Engineer: A tryptophan flanked by aspartates marks an acidic loop on the target, a bacterial DUF2203 family protein. The binder is a nanobody, numbered sequentially rather than by an antibody scheme.

Target: MPRRHFTPKQANRTLPLVRRIAADILAAGDELRSLGETPPAESVQALRQRIRDLMDELESIGCSWRDWDFETGLVDFPARIDGRPVLLCWRSDEETITWYHTPEGGYAARRPIPADLL

Starting nanobody: QVQLVESGGGLVQAGGSLRLSCAVSGRTSSIRRSGWFRQAPGKEREFVATIFRILTVPLYADSVKGRFTISRDTAKNMVFLQMNSLKIEDTALYYCAVKVKSGSTDYYDENDYNYWGQGTQVTVSS

In silico complex, binder last:
């Protein structure tokens, strides 16, 4: 059965793989931004397709890319804390996954994961 | 370094349509996303829609999904908001805004946007 949710420990164990994928997504975004005023259409198409494929790779792991600017890298991991569904929240400049939020609250409402769960 | 001028507001009957335009000038190559916000009398300014540069992904507030469409004409440096099936509660001052700074990923937060237009009034009558 494919994984449906993470514990904070499981998400942090997965993070080395997720970090590499996120770095590749961000590099492709940087490359798109560096193209000139009239870039070759096939170059734009190839880079966009690479981003989509990498985002699909995150989905296959069970997590989701949430940074549509493709600058910082934000990845959500489905989880449960105190029996409630939450999203563990990782920003690519953070060493480990230490934050979570409710699905409706979003990034702005993220809270620290209780230390005993890490 | 970026200037925004909205147009296209006005008075419209409920159920009707309007198209808002935002002319963007200055250092447009630094723009990461473009959005629309609105402020009704006595209420806080709220997110309406945004469109991202890299994948050209549009995102919408729940209250406008299916009725509003954000789009961009990159060649003309224009951002548009097509508003259909307008309701009285859509009455507001509509602002165009752009993000140029790196950082925060909260696309629905007005503090994430660095340059703003003056706003254009939309009034929906019964």
């Amino acid at each position: 059965m494919p994984r449906r949710h993470f514990t904070p420990k499981q998400a942090n164990r997965t993070l080395p793989l997720v970090r590499r994928i996120a770095a590749d997504i961000l590099a492709a975004g940087d490359e798109l931004r560096s193209l000139g005023e009239t870039p070759p259409a096939e170059s734009v198409q190839a880079l966009r397709q690479r981003i989509r494929d990498l985002m699909d790779e995150l989905e296959s792991i069970g997590c989701s890319w949430r940074d549509w600017d493709f600058e910082t890298g934000l990845v959500d991991f489905p989880a449960r804390i105190d029996g409630r569904p939450v999203l563990l929240c990782w920003r690519s400049d953070e060493e480990t996954i230490t934050w979570y939020h409710t699905p409706e609250g979003g990034y702005a409402a993220r809270r620290p994961i209780p230390a005993d769960l890490l | 370094q970026v200037q925004l001028v909205e147009s296209g507001g006005g008075l419209v009957q409920a159920g009707g349509s309007l198209r808002l335009s935002c002319a963007v000038s200055g250092r447009t190559s630094s723009i990461r996303r473009s959005g629309w916000f609105r402020q009704a009398p006595g209420k806080e300014r709220e997110f309406v829609a945004t469109i991202f540069r890299i994948l050209t992904v549009p995102l919408y507030a729940d209250s406008v999904k299916g009725r509003f469409t954000i789009s961009r004409d990159t060649a003309k440096n224009m951002v548009f908001l097509q508003m259909n099936s307008l309701k009285i509660e859509d009455t507001a001052l509509y602002y165009c805004a752009v993000k140029v700074k790196s950082g925060s990923t909260d696309y629905y937060d007005e503090n994430d946007y660095n340059y703003w237009g003056q706003g254009t009034q939309v009034t929906v009558s019964s």

Analyst: All structures and binding effects here are computed, not measured. Each mutant is built on and compared with the reference, the best design so far. Initially that is the starting nanobody, which has no reliable pose, so its contacts are unknown.

Engineer: Take the nanobody swaps L55I in CDR2 and T105N in CDR3. Tighter, looser or the same?

Analyst: Looser, the prediction says. One moves a branch and the other adds an amide, but without a dependable pose neither can be singled out.

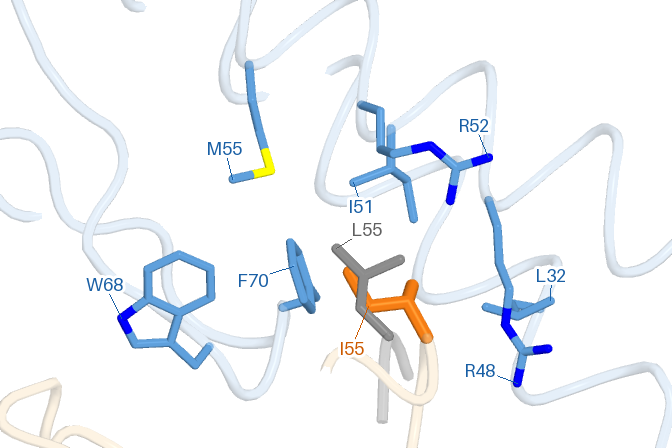
L55I near target I51, W68 and F70, with the old side chain gray, the new one orange and target residues blue. Dashes in these pictures mark polar contacts in a single prediction; a bond that most other predictions lack is treated as absent in the text.

Engineer: Should R33K in CDR1, together with L55G, go into affinity maturation?

Analyst: No, they seem to undermine predicted binding. Lysine keeps the charge and glycine removes a hydrophobic side chain, but placement remains too uncertain to assign a cause.

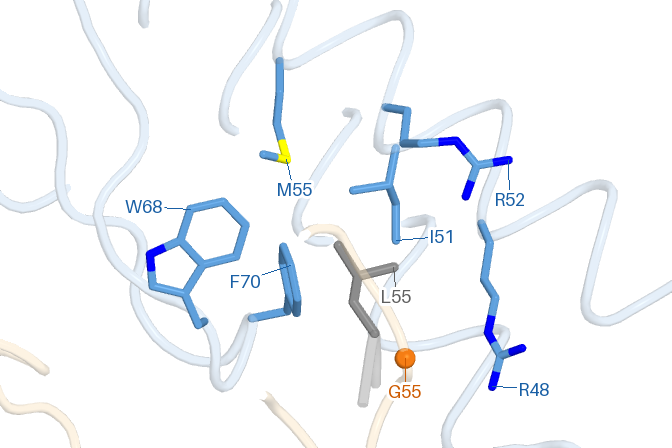
L55G near target I51, M55, W68 and F70.

Engineer: Would ordering K99Y with D106E, both in CDR3, give me a better binder?

Analyst: A worse one is expected. The mutant loses a positive charge and lengthens an acid, and still has no trustworthy pose to explain the result.

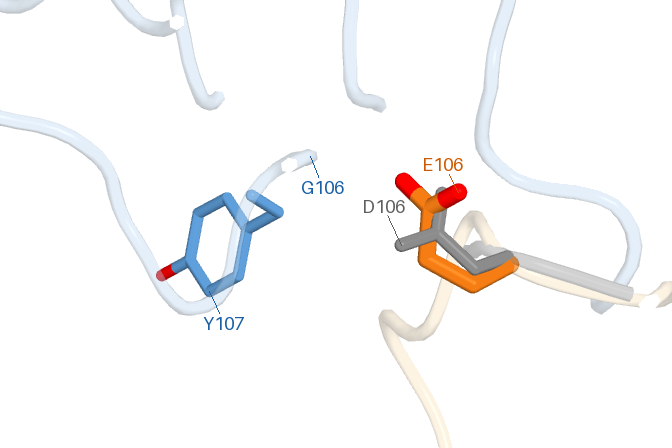
D106E near target G106 and Y107, with the old binder laid onto the new pose.

Engineer: What is the net effect of I54L alone, in CDR2?

Analyst: A predicted loss. Only the branching changes, so shape may matter here, though the pose is still unresolved.

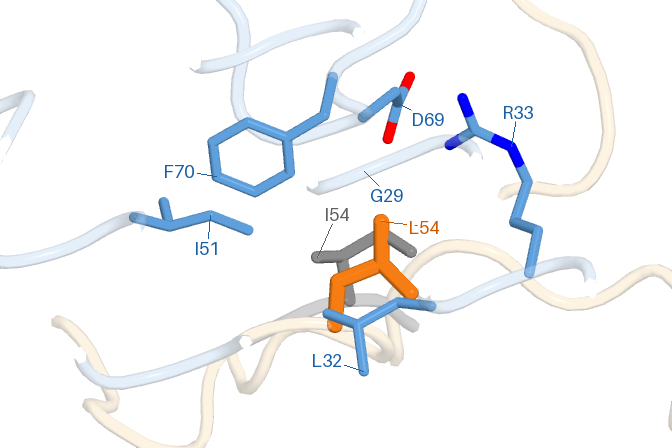
I54L near target L32, R33 and F70.

Engineer: Your verdict on R33V with T56W in CDR2?

Analyst: Looser in the model. Both make the surface more hydrophobic, but no clear binding position emerges. The starting nanobody remains the reference.

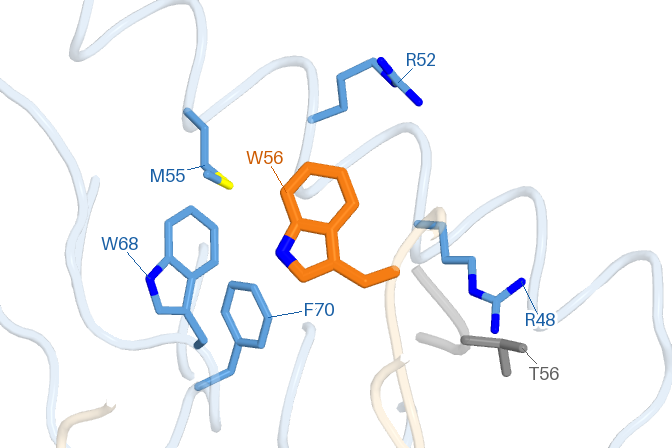
T56W near target R48, W68 and F70, with the old binder laid onto the new pose.

Engineer: Does T56E belong in the maturation round?

Analyst: Yes, predicted binding rises sharply, and a credible pose appears. E56 rests against R48, on a target helix, and forms a salt bridge with it. That charge pairing, unavailable to threonine, probably anchors CDR2. This mutant becomes the reference.

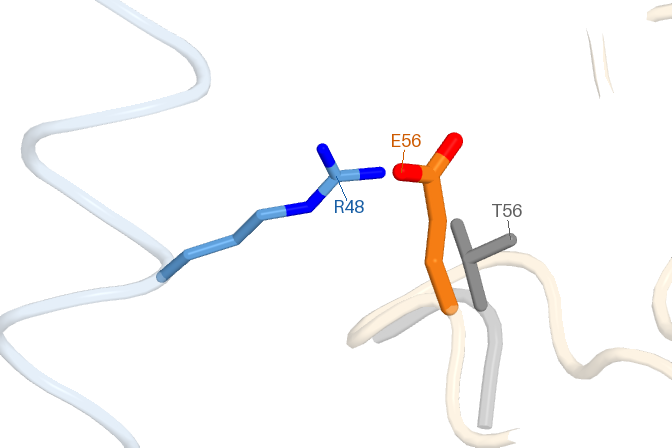
T56E beside target R48.

Engineer: Nanobody L55 now nestles against target R48, I51, W68 and F70, and E56 pairs with R48. Would L55Q with E56Q be a better binder to order?

Analyst: A far worse one, by prediction, and the pose becomes unreliable. The swaps put a polar amide at a largely hydrophobic patch and remove the salt bridge's charge. Either could be responsible.

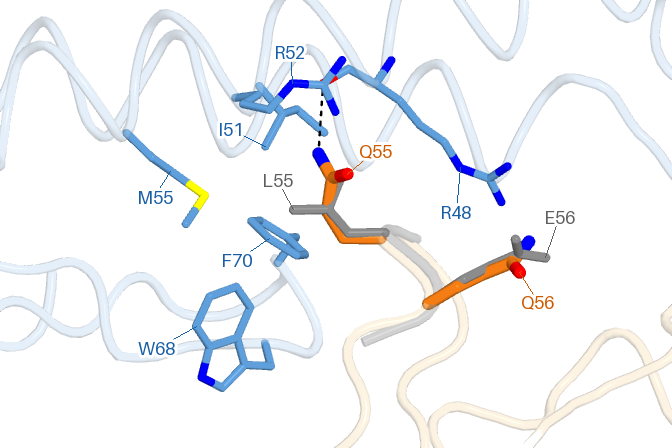
L55Q and E56Q near target R48, I51, W68 and F70.

Engineer: Nanobody I54 lies against target L32, R33 and F70, with a backbone hydrogen bond to R48. What does I54F do overall?

Analyst: It brings a large computed loss. F54 keeps those contacts and adds target D69, while nanobody R33 and F52 lose their packing on D69. Nanobody R32 picks up that residue, and D106 gains target Y107. The ring may be too bulky, shifting its neighbours, but the contacts don't explain so large a drop.

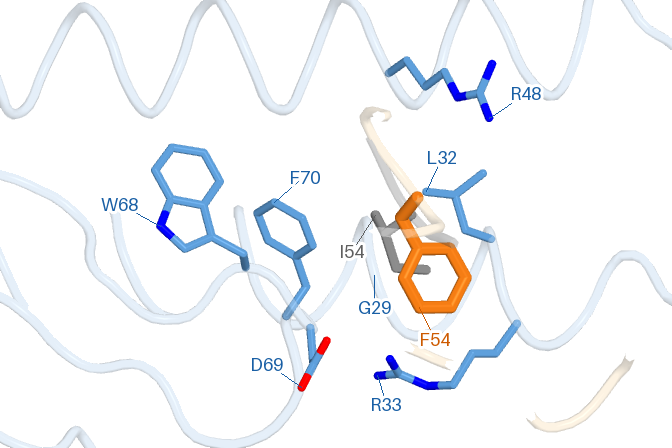
I54F among target L32, R33, D69 and F70.

Engineer: Back to L55, against target R48, I51, W68 and F70. Is L55E alone tighter, looser or the same?

Analyst: Far looser, as modelled, with no dependable pose even though E56 remains. Burying a carboxylate against hydrophobic groups is costly, and the nearby target arginine apparently cannot compensate.

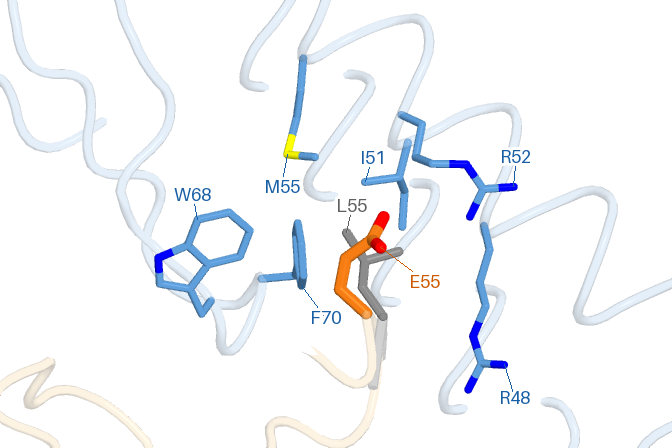
L55E near target R48, I51, W68 and F70.

Engineer: In CDR2, R53 makes a backbone hydrogen bond to target R48, as does I54 from its place against target L32, R33 and F70. Should R53F with I54L go forward?

Analyst: No, predicted binding weakens. F53 only grazes R48, without the hydrogen bond. L54 keeps isoleucine's contacts and adds target G29. The lost bond may matter, but I54L was also unfavorable alone in the starting nanobody.

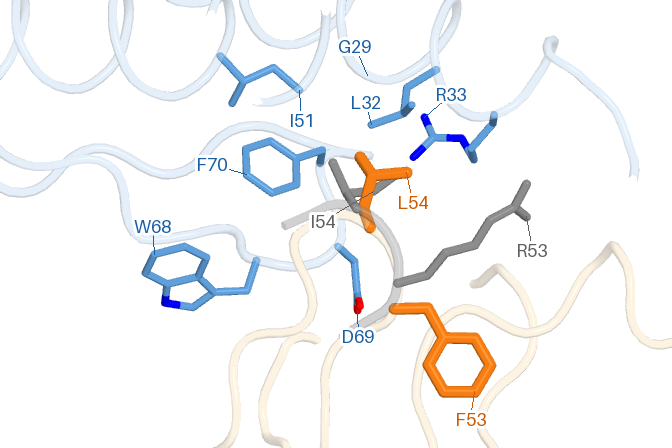
I54L, in the mutant also carrying R53F, among target G29, L32, R33 and F70.

Engineer: S104 in CDR3 just brushes target D69. Would ordering S104Y get me something better?

Analyst: Expect a roughly equivalent binder. Y104 lies across target D67, T72, L74 and Y107, and nanobody K99 gains a salt bridge to D69. However, nanobody T105 loses target L74 and S29 loses target E37, so gains and losses may cancel. The reference stays.

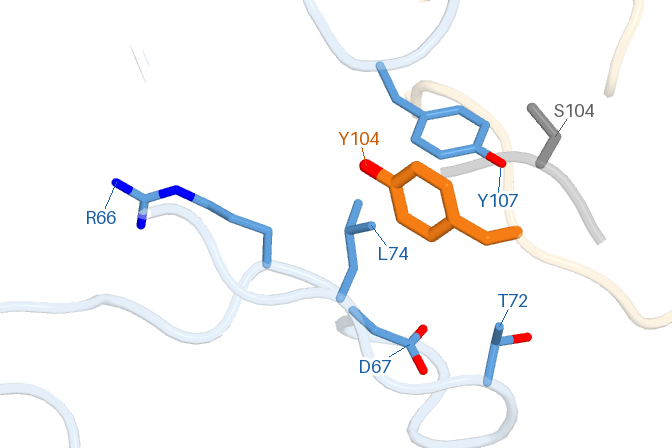
S104Y near target D67, T72, L74 and Y107, with the old binder laid onto the new pose.

Engineer: R32 in CDR1 packs and forms a salt bridge with target E71, and V57 in CDR2 touches target W68. What is the net effect of R32Y with V57I?

Analyst: Essentially none is predicted, so neither is kept. Y32 contacts target R33, D69 and E71, and I57 stays on W68. The arginine's salt bridge goes, but nanobody K99 now pairs with D69 and E71, perhaps compensating.

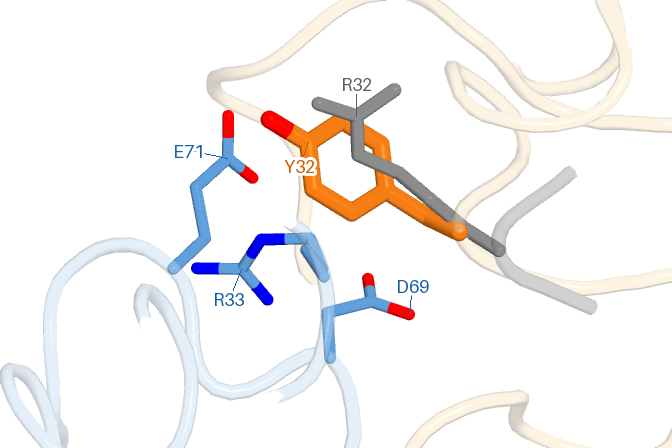
R32Y beside target R33, D69 and E71.

Engineer: What about R53Y with I54L, again replacing residues whose backbones bond to target R48? Tighter, looser or the same?

Analyst: Looser, according to the model. Y53 scarcely reaches R48 and loses its hydrogen bond, while L54 again adds target G29. A new bond from nanobody D106 to the backbone of target A108 doesn't rescue it. Both aromatic swaps at 53 came with I54L, so their own cost is unknown.

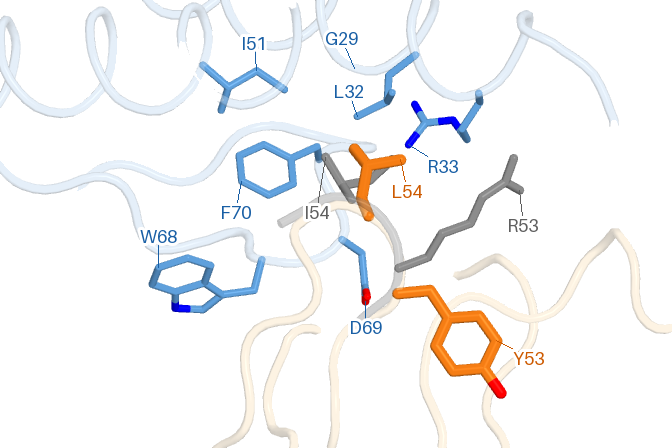
I54L, in the mutant also carrying R53Y, among target G29, L32, R33 and F70.

Engineer: T28 in CDR1 skims target E37, and E56 packs and pairs with target R48. Should T28A with E56D enter maturation?

Analyst: They're optional, since predicted binding is about unchanged. A28 still skims E37. The shorter D56 keeps the salt bridge without the packing, while nanobody I54 loses target R33 and L55 loses target W68. That suggests charge matters more than length at 56. The reference keeps glutamate.

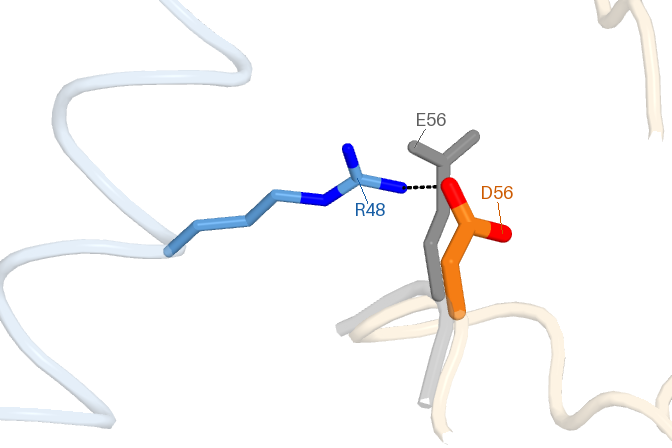
E56D beside target R48.

Engineer: Nanobody K99 has only a marginal contact with target D69. Would K99H be a better order?

Analyst: No, a worse binder is predicted. H99 is similarly marginal, while nanobody L55 loses target W68 and T105 loses target L74. Histidine is shorter and mostly neutral, so it probably complements the acidic loop less well.

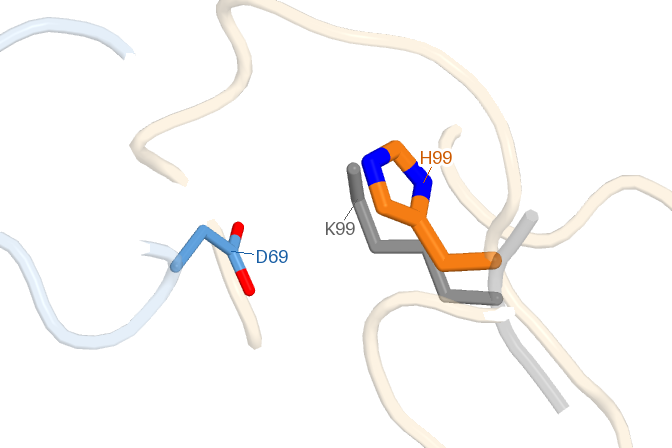
K99H near target D69.

Engineer: In CDR3, T105 rests on L74 in a target strand, and D109 has no consistent partner. What is the net effect of T105F with D109L?

Analyst: A predicted gain, making this the reference. F105 spreads over target D67, T72, L74 and Y107, while L109 lightly touches target E104 and G105. Nanobody L59 gains target W68, and K99 forms a salt bridge to target D69, though other packing around D69 is rearranged. The ring may cover the patch better, and removing an acid near E104 may ease repulsion. Neither swap is isolated, and Y104 reached the same patch without a gain.

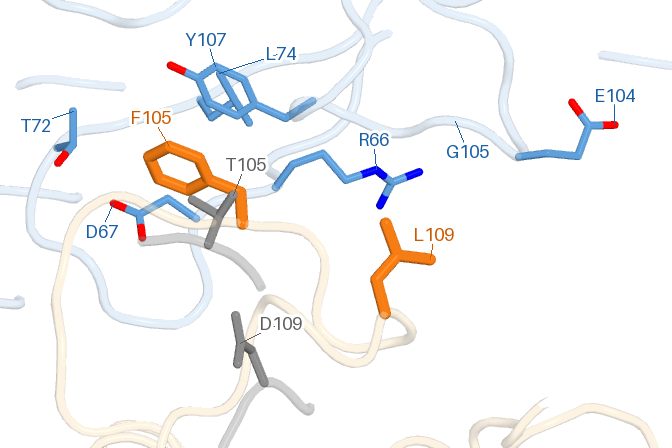
T105F and D109L near target D67, T72, L74, E104, G105 and Y107.

Engineer: Which design is best overall?

Analyst: That one, carrying T56E, T105F and D109L. It is predicted to bind far better than the start, with a confidently modelled interface.

Final nanobody: QVQLVESGGGLVQAGGSLRLSCAVSGRTSSIRRSGWFRQAPGKEREFVATIFRILEVPLYADSVKGRFTISRDTAKNMVFLQMNSLKIEDTALYYCAVKVKSGSFDYYLENDYNYWGQGTQVTVSS

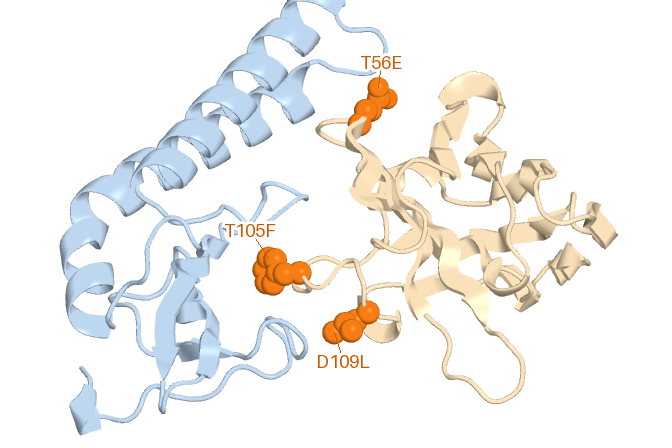
The whole final complex, target pale blue and binder pale orange, with side chains that differ from the start as orange spheres.

Engineer: So what does this target want from a binder?

Analyst: The predictions favor an acid at nanobody 56 facing target R48, beside a hydrophobic L55 against target I51, W68 and F70. Nanobody F52 and L59 also cover W68, and isoleucine suits 54, against F70. Basic nanobody residues complement the acidic loop: R32 pairs with target E71, though it seems replaceable, and R33 and K99 pair with target D69.

In CDR3, they favor F105 over target L74 and Y107, together with leucine at 109. Nanobody D106 hydrogen-bonds to the backbone of target Y107 and A108, and Y108 to that of target P103.

They argue against an acid at nanobody 55, phenylalanine or leucine at 54, histidine at 99, and glutamines at both 55 and 56. Extra contacts alone do not guarantee better predicted binding.